How can an antibody hold a surface where charged side chains, exposed backbone and small hydrophobic groups lie side by side? Polar groups need new partners when they give up water, while nonpolar ones need a close fit. That is the problem posed by this site on a YCII-related domain-containing protein.

The target sequence is: MTQSFFLIQYVQTGSNALREEKRGEHIAYRKGLGEALALAGPLLDDEGRPVGSVIILAAGSKADADRLATGDPFVEAGLLALESIKPMRIAAMVPPRP

The starting antibody Fv is: VH: QVQLQQPGAELVKPGASVKLSCKASGYDFEYVYFHWVKQRPGRGLEWIGRISVNSGRTAYNEKFKSKATLTVDKPSSTAYMALSSLTSADSAVYYCARTDYRLPRYTDYWGQGTTLTVSS VL: QAVVTQESALTTSPGETVTLTCRSSTGVTIKGLIANWVQEKPDHLFTGLIGGNSNRAPGVPARFSGSLIGDKAALTITGGQTEDEAIYFCALQRDAKKVFGGGTKLTVL

Structure prediction before any mutation:
């Protein structure tokens, strides 16, 4: 297989105020990933509060996935810290309902 | 091998300004912070601030916001800290330290420090 | 402003396991913080030991490990050696800003 998927988890290490300030750069980063980005979203605690983030990336290797994941402006700003990268396969995916 | 070179000592008069340097060699200069740390005898370590090489963006300890200005010169691989309006309280050893801010990267590589003496 | 608290001094013996701890005074949980550990030996020799809570720097002996335990960051030295006598600082980071603890003086007797 020449392409694999990687589950990438981040922990939130920054304030919501700084997150809002950097939101535009983060959105541009996410758009620049294009079709490599299979899924993205915040991780929530039981009360629905953000405690991190997850993405699923298509990449040729774990090293490539690492480079893409840590290129997020939120990582440079200290808002997200990379917690893990795990290879995975997508067996099923159902888009969220509107 | 990562190496951070700082001048060993600087002697300046009260009221003056000084620009301390931290020259880096032996590594990728793109995805790092440079941190600056003040150490006075018996007072532990005080974090002054950091600068991201990639973007030039800074974050400061509020205590030092009016005292210190951090810059970086990518062509020379050198980080700088300017200290203004010097007093005897600014006499200390000042360290630069480099951090790769992408996990699973390791800790800071530390310079040997510059001993700043502010004396009339 | 946050205060980071460490034990001021600990004593251990060669071969023993000792754990140094680091806690923030703010309401921010340890999960929202990144902990780094740095060793100071005589003549202001600073060596980074642990970054990103648990990642050991290249060349740092395997007896050093970092972890998060409850509301604290911890540095564990498993099978301590006389050369481990030093001052150990933690730094806790949020919003890319760091706060150093006061340092723990470890004596190995």

Antibody residues are marked heavy or light, and numbering runs sequentially along each chain. Each mutant is compared with the parent sequence, the best design up to that point. All structures and binding outcomes here are computer predictions rather than measurements.

## Light Arg94Trp

Should we worry that light Arg94Trp might wreck binding? No, it is predicted to enhance it. In CDR-L3, the arginine lies against target Gly14 and hydrogen-bonds to its backbone. Tryptophan gives up that bond but covers target Thr13 as well as Gly14, while light Asp95 loses touch with target Leu18. A broad, flat ring plausibly suits a loop where glycine leaves the backbone exposed. This mutant becomes the parent sequence.

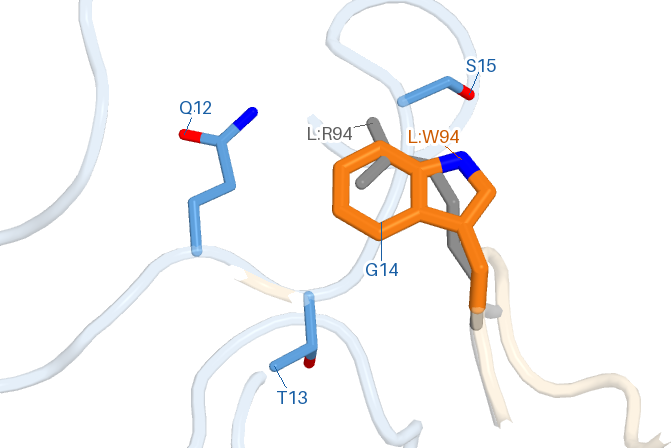
Light Arg94Trp beside target Thr13 and Gly14, with the old side chain in gray, the new one in orange and target residues in blue. These views use one predicted model apiece and draw its polar contacts as dashes; a bond that most other predictions lack is treated as absent in the text.

## Heavy Tyr101Lys

Could heavy Tyr101Lys cost the antibody some of its grip? Yes, the predicted grip loosens. This CDR-H3 tyrosine rests against target Val75 and Glu76. Lysine instead touches target Thr70 and forms a salt bridge with Glu76, but heavy Tyr33 and Ser52 stop packing against that glutamate. The new charge pair apparently cannot repay the lost fit.

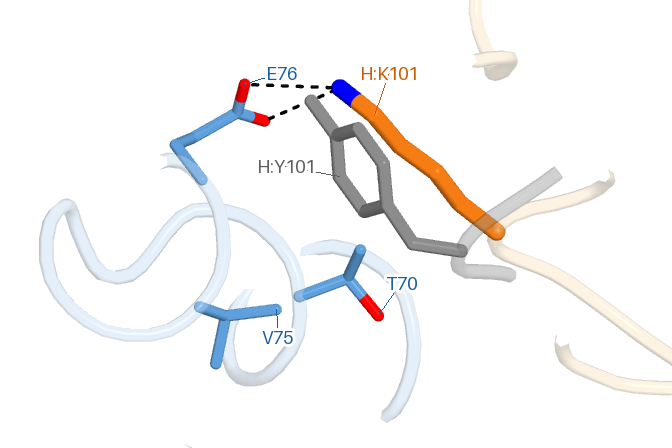
Heavy Tyr101Lys with target Thr70, Val75 and Glu76.

## Heavy Tyr33Phe

Is it true that heavy Tyr33Phe would boost affinity? No, predicted affinity stays about level. Removing the hydroxyl in CDR-H1 removes hydrogen bonds to the backbone of target Val75 and Glu76, yet the ring still presses on Glu76. Heavy Ser55 also loses its backbone bond to that glutamate, and light Asp95 regains target Leu18. The ring seems to matter more than its hydroxyl. The parent sequence keeps tyrosine.

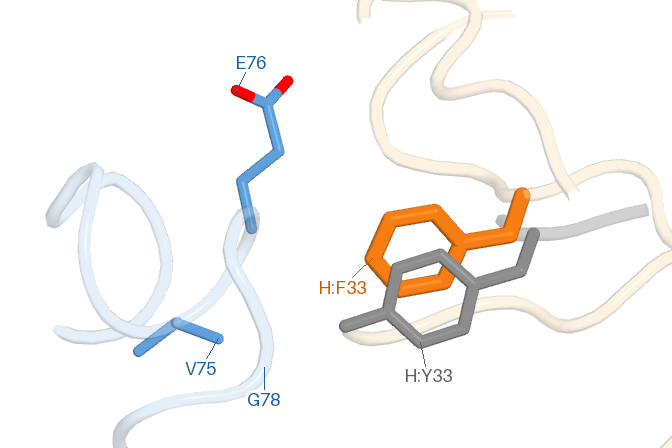
Heavy Tyr33Phe with target Val75, Glu76 and Gly78.

## Heavy Tyr33Gln and light Gly32Glu

Should heavy Tyr33Gln with light Gly32Glu be considered a gain-of-binding mutant? No, it is predicted to lose a great deal of binding. Glutamine removes the ring lying on target Glu76, while glutamate puts a charge in CDR-L1 where glycine only grazes target Val11, Gln12 and Thr13. No reliable bound structure emerges, so contacts cannot tell us which substitution is responsible.

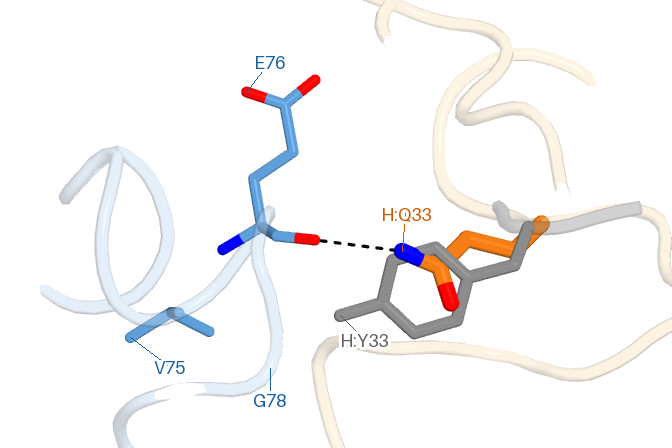
Heavy Tyr33Gln with target Val75, Glu76 and Gly78.

## Heavy Tyr106Thr and light Trp94Arg

What do heavy Tyr106Thr and light Trp94Arg together do to affinity? They lower it in the prediction. In CDR-H3, threonine fails to keep the tyrosine's contact with target Ala81. The restored light arginine bonds to the backbone of target Gly14 again but leaves Thr13 uncovered. Heavy Tyr33, Arg50 and Arg57 also lose polar contacts around target Glu76. Undoing the earlier tryptophan gain could explain the decline, so the threonine's share is uncertain.

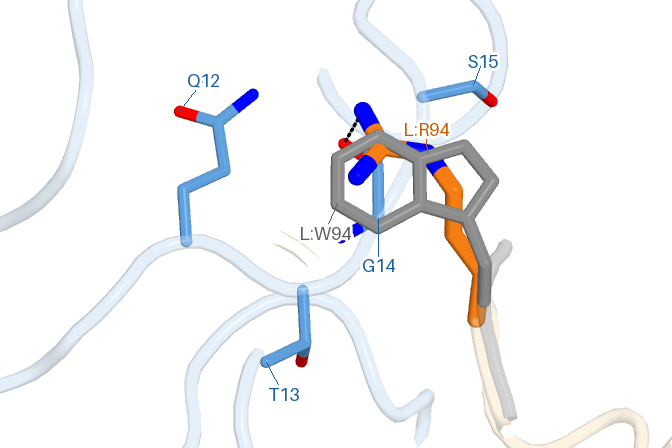
Light Trp94Arg with target Gln12 through Ser15.

## Heavy Ser52Arg

Is there reason to fear that heavy Ser52Arg harms binding? Yes, binding is predicted to worsen. This CDR-H2 serine hydrogen-bonds to target Glu76, and arginine replaces that bond with a salt bridge. However, heavy Tyr33 and Tyr101 no longer pack against the glutamate, and heavy Ser55 loses its backbone bond to it. The long side chain probably disturbs its neighbours.

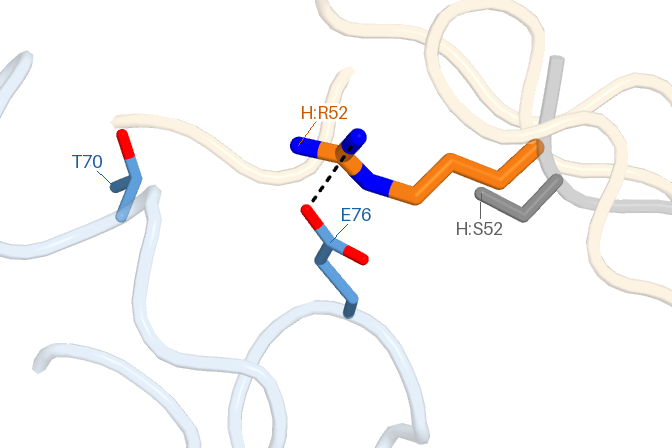
Heavy Ser52Arg with target Thr70 and Glu76.

## Heavy Arg105Val

Could heavy Arg105Val weaken the hold on the target? Yes, the modelled hold weakens sharply. From CDR-H3, arginine pairs with target Asp66 and leans on Leu82, whereas valine makes no lasting contact. The antibody shifts, and heavy Arg50, Ser55 and Tyr101 lose contacts with target Ala77, Glu76 and Val75, respectively. Arginine's reach and charge appear to help position the whole interface.

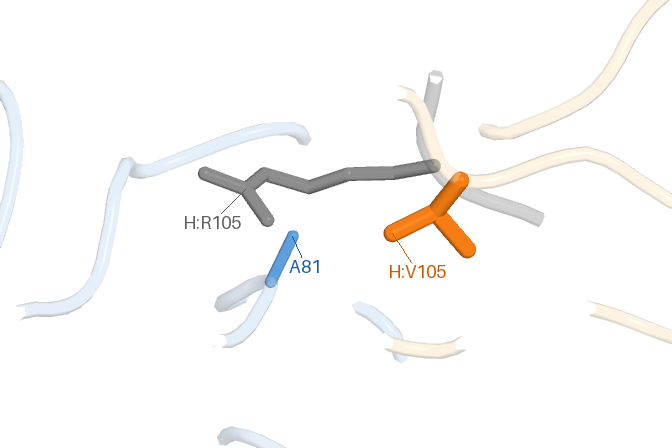
Heavy Arg105Val near target Ala81, with the old antibody laid onto the new pose.

## Heavy Ser52Tyr

True or false: heavy Ser52Tyr would raise affinity? False; predicted affinity falls steeply. Serine fits closely against target Glu76 and hydrogen-bonds to it. Tyrosine also offers a hydroxyl, but at the far end of a bulky ring. Crowding is a reasonable guess, though the mutant cannot be placed on the target with enough certainty to check.

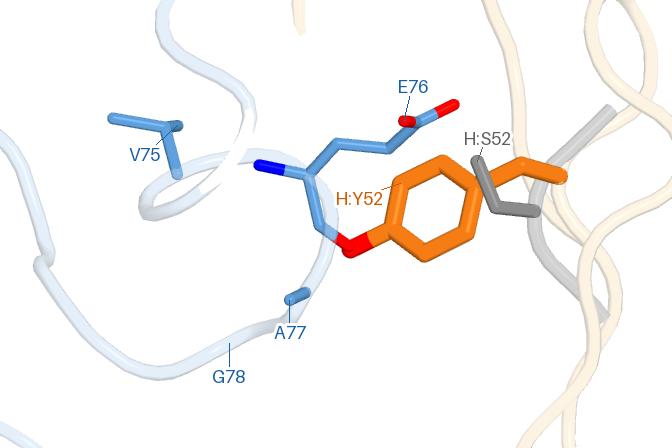
Heavy Ser52Tyr laid onto the earlier design's pose, with target Val75 through Gly78.

## Heavy Tyr33Glu

Does heavy Tyr33Glu count as a gain of binding? No, the prediction is a loss. Where tyrosine packs against target Glu76 and bonds to the nearby backbone, glutamate hardly makes contact. Heavy Ser52 loses its bond to target Glu76 and heavy Arg50 its bond to target Ala77, although heavy Arg57 now touches that alanine. Losing the ring and placing an acid beside an acid may both contribute.

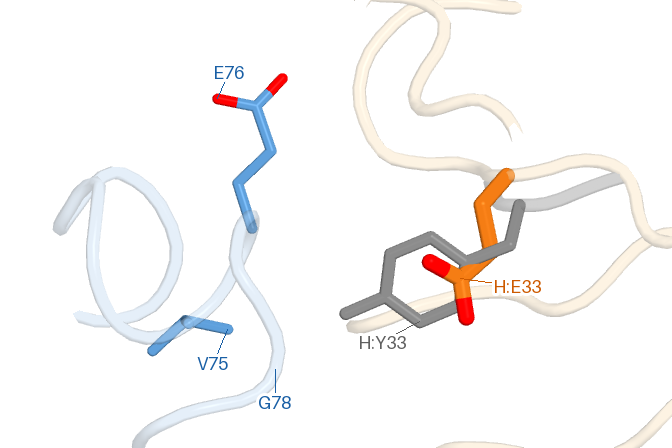
Heavy Tyr33Glu with target Val75, Glu76 and Gly78.

## Heavy Arg50Ile and Ser55Val

What happens to affinity with heavy Arg50Ile and Ser55Val? It is expected to drop. Both sit in CDR-H2. Isoleucine forfeits the arginine's hydrogen bonds to the backbone of target Glu76 and Ala77. Valine still bonds to Glu76 through its own backbone, but offers nonpolar contact in place of serine's hydroxyl, and heavy Tyr101 slips off that glutamate. Each substitution removes polar partners, so neither can be singled out.

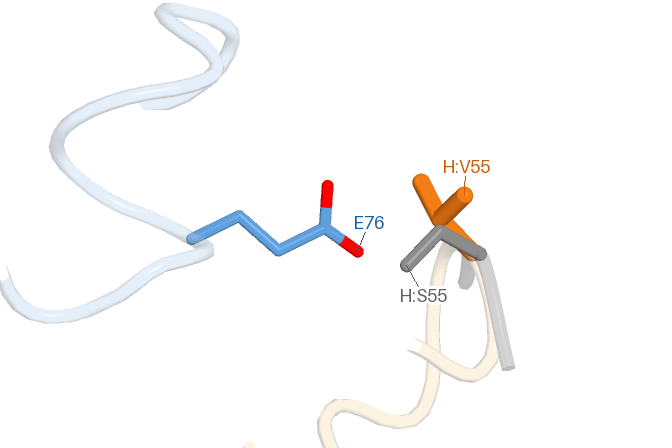
Heavy Ser55Val with target Glu76.

## Heavy Tyr33Arg

Should we be concerned that heavy Tyr33Arg might spoil binding? Yes, computed binding is worse. Arginine keeps a hydrogen bond to the backbone of target Glu76, but loses the packing there and the bond to Val75. No salt bridge forms, and heavy Ser52 switches from the glutamate's side chain to its backbone. With either charge faring poorly and phenylalanine tolerated, this position seems to need an aromatic ring.

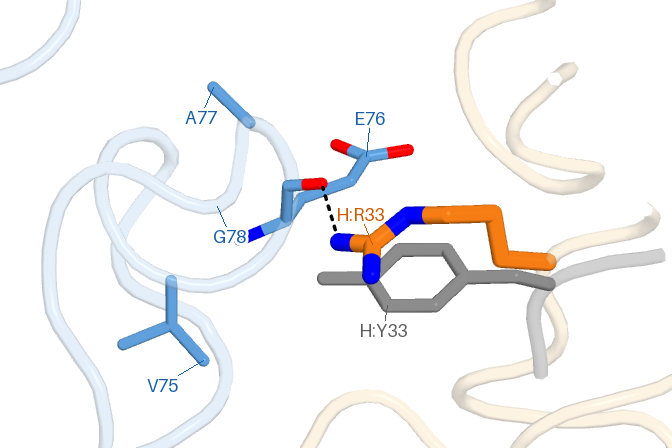
Heavy Tyr33Arg with target Val75 through Gly78.

## Light Asp95Tyr

Might light Asp95Tyr loosen the antibody's grip? Yes, the predicted grip is far weaker. This CDR-L3 aspartate fits along a target loop, bonding backbone to backbone with Thr13, resting on Gly14 and hydrogen-bonding to the backbone and side chain of Ser15. With tyrosine, no trustworthy bound arrangement is found. A large ring probably cannot reproduce that compact polar fit.

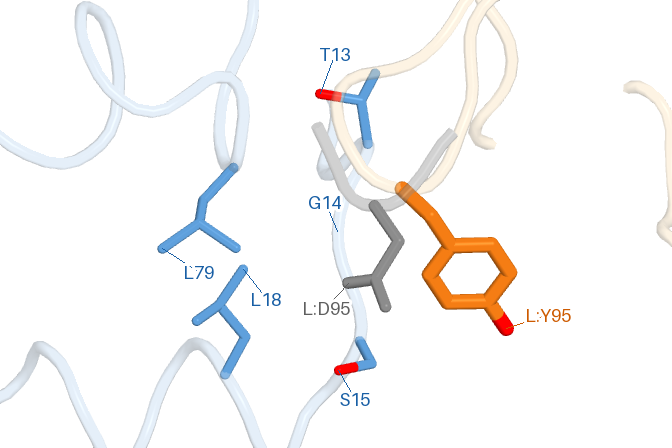
Light Asp95Tyr with target Thr13, Gly14, Ser15 and Leu18.

## Light Trp94His

Would it be true to say that light Trp94His boosts affinity? No, modelled affinity goes down. Histidine keeps the tryptophan's packing against target Thr13 and Gly14 and even adds a hydrogen bond to the Thr13 backbone, so the contacts do not explain the loss. Since arginine also makes a backbone bond and also trails tryptophan, broad ring surface may count for more here.

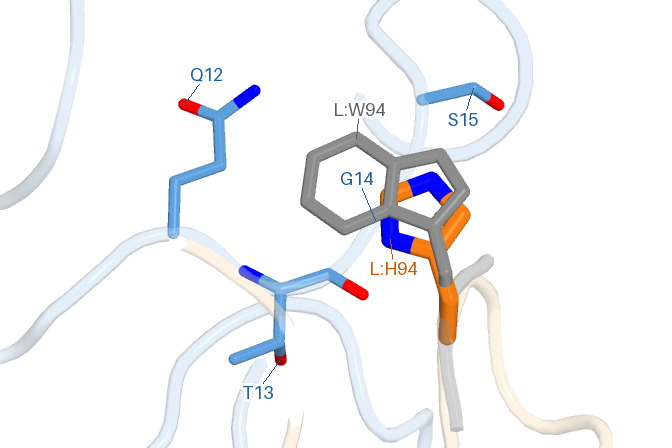
Light Trp94His with target Gln12 through Ser15.

## Heavy Tyr101Val

Is heavy Tyr101Val a gain-of-binding mutant? No, it is predicted to lose binding. Tyrosine spans target Val75 and Glu76, while valine only brushes Val75, and the salt bridge from heavy Arg57 to target Glu76 disappears. Together with the lysine mutant, this suggests that neither hydrophobicity nor length alone replaces the ring.

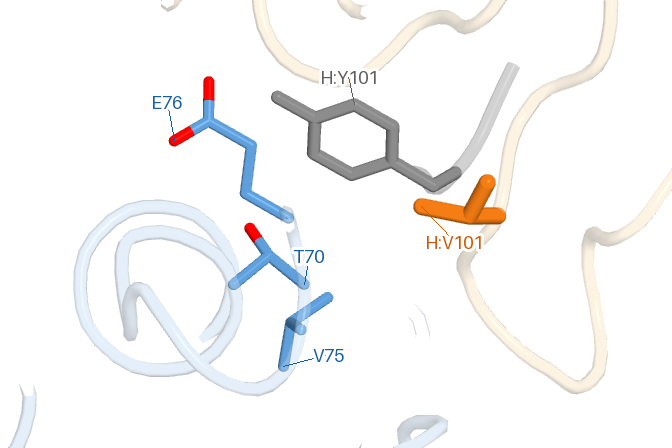
Heavy Tyr101Val with target Thr70, Val75 and Glu76.

## Light Gly32Arg

What does light Gly32Arg do to affinity? It raises the predicted affinity. Glycine scarcely reaches the target, but arginine lies against target Val11, Gln12 and Val51 and hydrogen-bonds to the Gln12 backbone. Light Trp94 also gains contact with target Ser15, and light Asp95 with target Leu18. Arginine seems to fill unused space, with a hydrocarbon stem suited to valines and no salt bridge involved. This mutant becomes the parent sequence, retaining light Trp94.

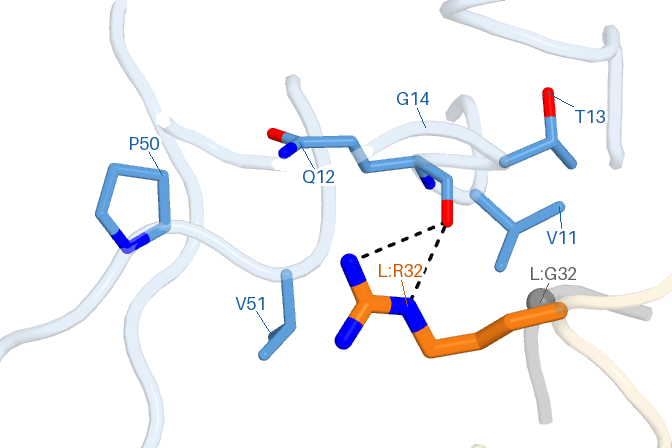
Light Gly32Arg with target Val11, Gln12, Thr13 and Val51.

## Heavy Ser52Arg and Asn54Arg

Should we worry about combining heavy Ser52Arg with heavy Asn54Arg? No, the pair seems to leave predicted binding alone. Each CDR-H2 arginine forms a salt bridge with target Glu76, which the serine hydrogen-bonds and the asparagine hardly reaches. Heavy Tyr101 loses its packing there, while heavy Arg102 parts from the like-charged target Arg67. Heavy Asn54Arg may offset the earlier cost of Ser52Arg, though the parent sequence has also changed since then. Neither substitution is kept.

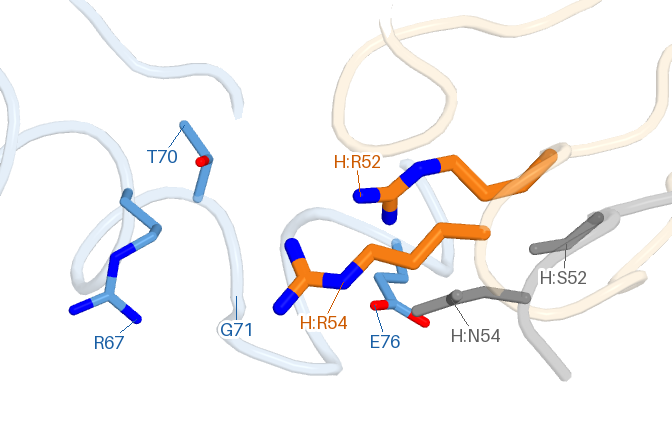
Heavy Ser52Arg and Asn54Arg with target Arg67, Thr70 and Glu76.

## Heavy Tyr33Phe and Arg105Phe

Could heavy Tyr33Phe with heavy Arg105Phe cost some grip? Yes, the computed grip loosens greatly, and no dependable complex emerges. The first substitution removes the hydroxyl that bonds to the target backbone, and the second removes the charge that pairs with target Asp66. Suspicion falls on the second, since heavy Tyr33Phe alone is neutral in an earlier parent sequence and heavy Arg105Val is very costly, but this remains an inference.

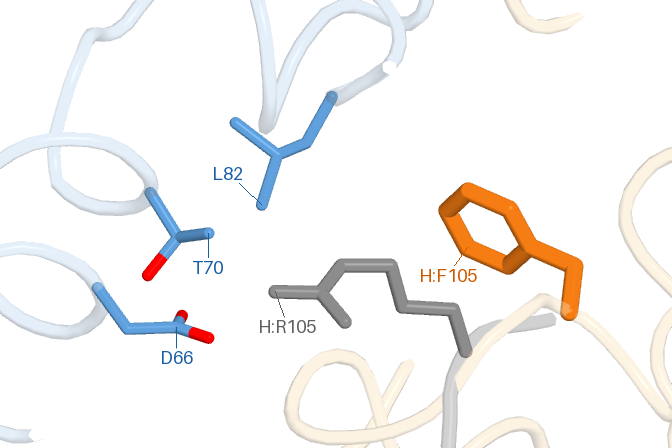
Heavy Arg105Phe laid onto the earlier design's pose, with target Asp66, Thr70 and Leu82.

## Light Ile34Leu and Gln93His

True or false: light Ile34Leu with light Gln93His would boost affinity? True, predicted affinity goes up. In CDR-L1, leucine touches target Thr13 and Ala81, where the parent sequence's isoleucine reaches only Thr13. In CDR-L3, glutamine skims target Thr13 and Gly78, and histidine skims just Thr13. Heavy Tyr101 also gains contact with target Thr70. Better packing is a plausible cause, but neither substitution is tested alone. Both are carried forward.

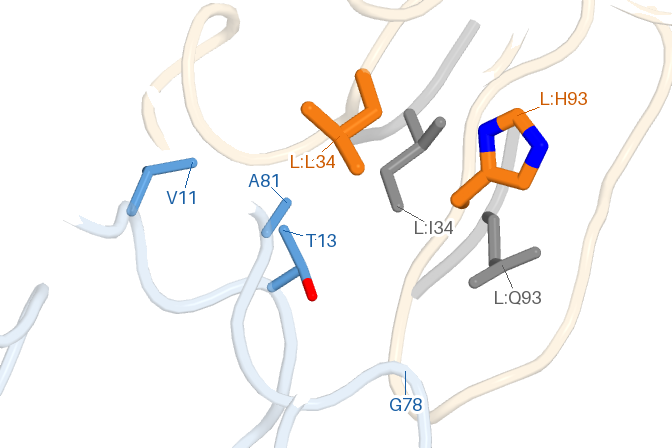
Light Ile34Leu and Gln93His with target Val11, Thr13, Gly78 and Ala81.

## What the target wants

The best design overall carries light Gly32Arg, Ile34Leu, Gln93His and Arg94Trp with an unchanged heavy chain. Its interface is modelled with confidence, and it is predicted to bind far better than the start.

Its sequence is: VH: QVQLQQPGAELVKPGASVKLSCKASGYDFEYVYFHWVKQRPGRGLEWIGRISVNSGRTAYNEKFKSKATLTVDKPSSTAYMALSSLTSADSAVYYCARTDYRLPRYTDYWGQGTTLTVSS VL: QAVVTQESALTTSPGETVTLTCRSSTGVTIKRLLANWVQEKPDHLFTGLIGGNSNRAPGVPARFSGSLIGDKAALTITGGQTEDEAIYFCALHWDAKKVFGGGTKLTVL

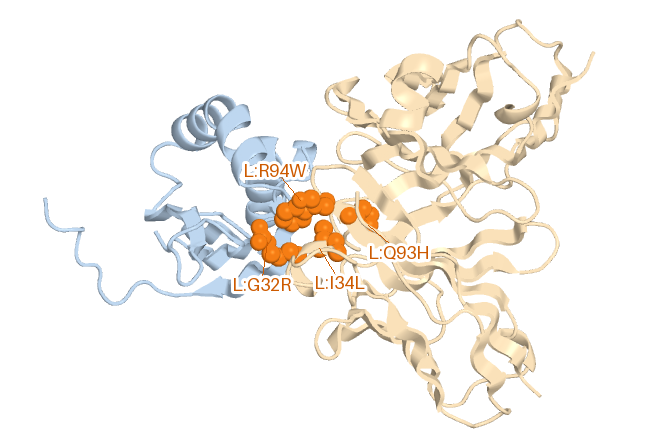
The whole final complex, with the target in pale blue, the antibody in pale orange and side chains that differ from the start as orange spheres.

The predictions favor a close-fitting surround for target Glu76: aromatic rings at heavy 33 and 101, and a small hydrogen-bonding serine at heavy 52. Heavy Arg50 and Ser55 complete this polar network, although they are tested only together. At heavy 105 they favor arginine, which reaches target Asp66 and Leu82.

On the light chain, the predictions favor covering the target stretch from Val11 to Ser15, with a long arginine at light 32, a broad tryptophan at light 94 and a compact aspartate at light 95. Light Leu34 and His93 are supported as a pair.

They argue against bulky rings at heavy 52 or light 95, against removing the arginine at heavy 105, and against trading the rings around target Glu76 for charged or small side chains. Extra salt bridges to that glutamate bring no predicted gain. The predicted gains accompany wider light-chain packing, with the heavy-chain network left in place.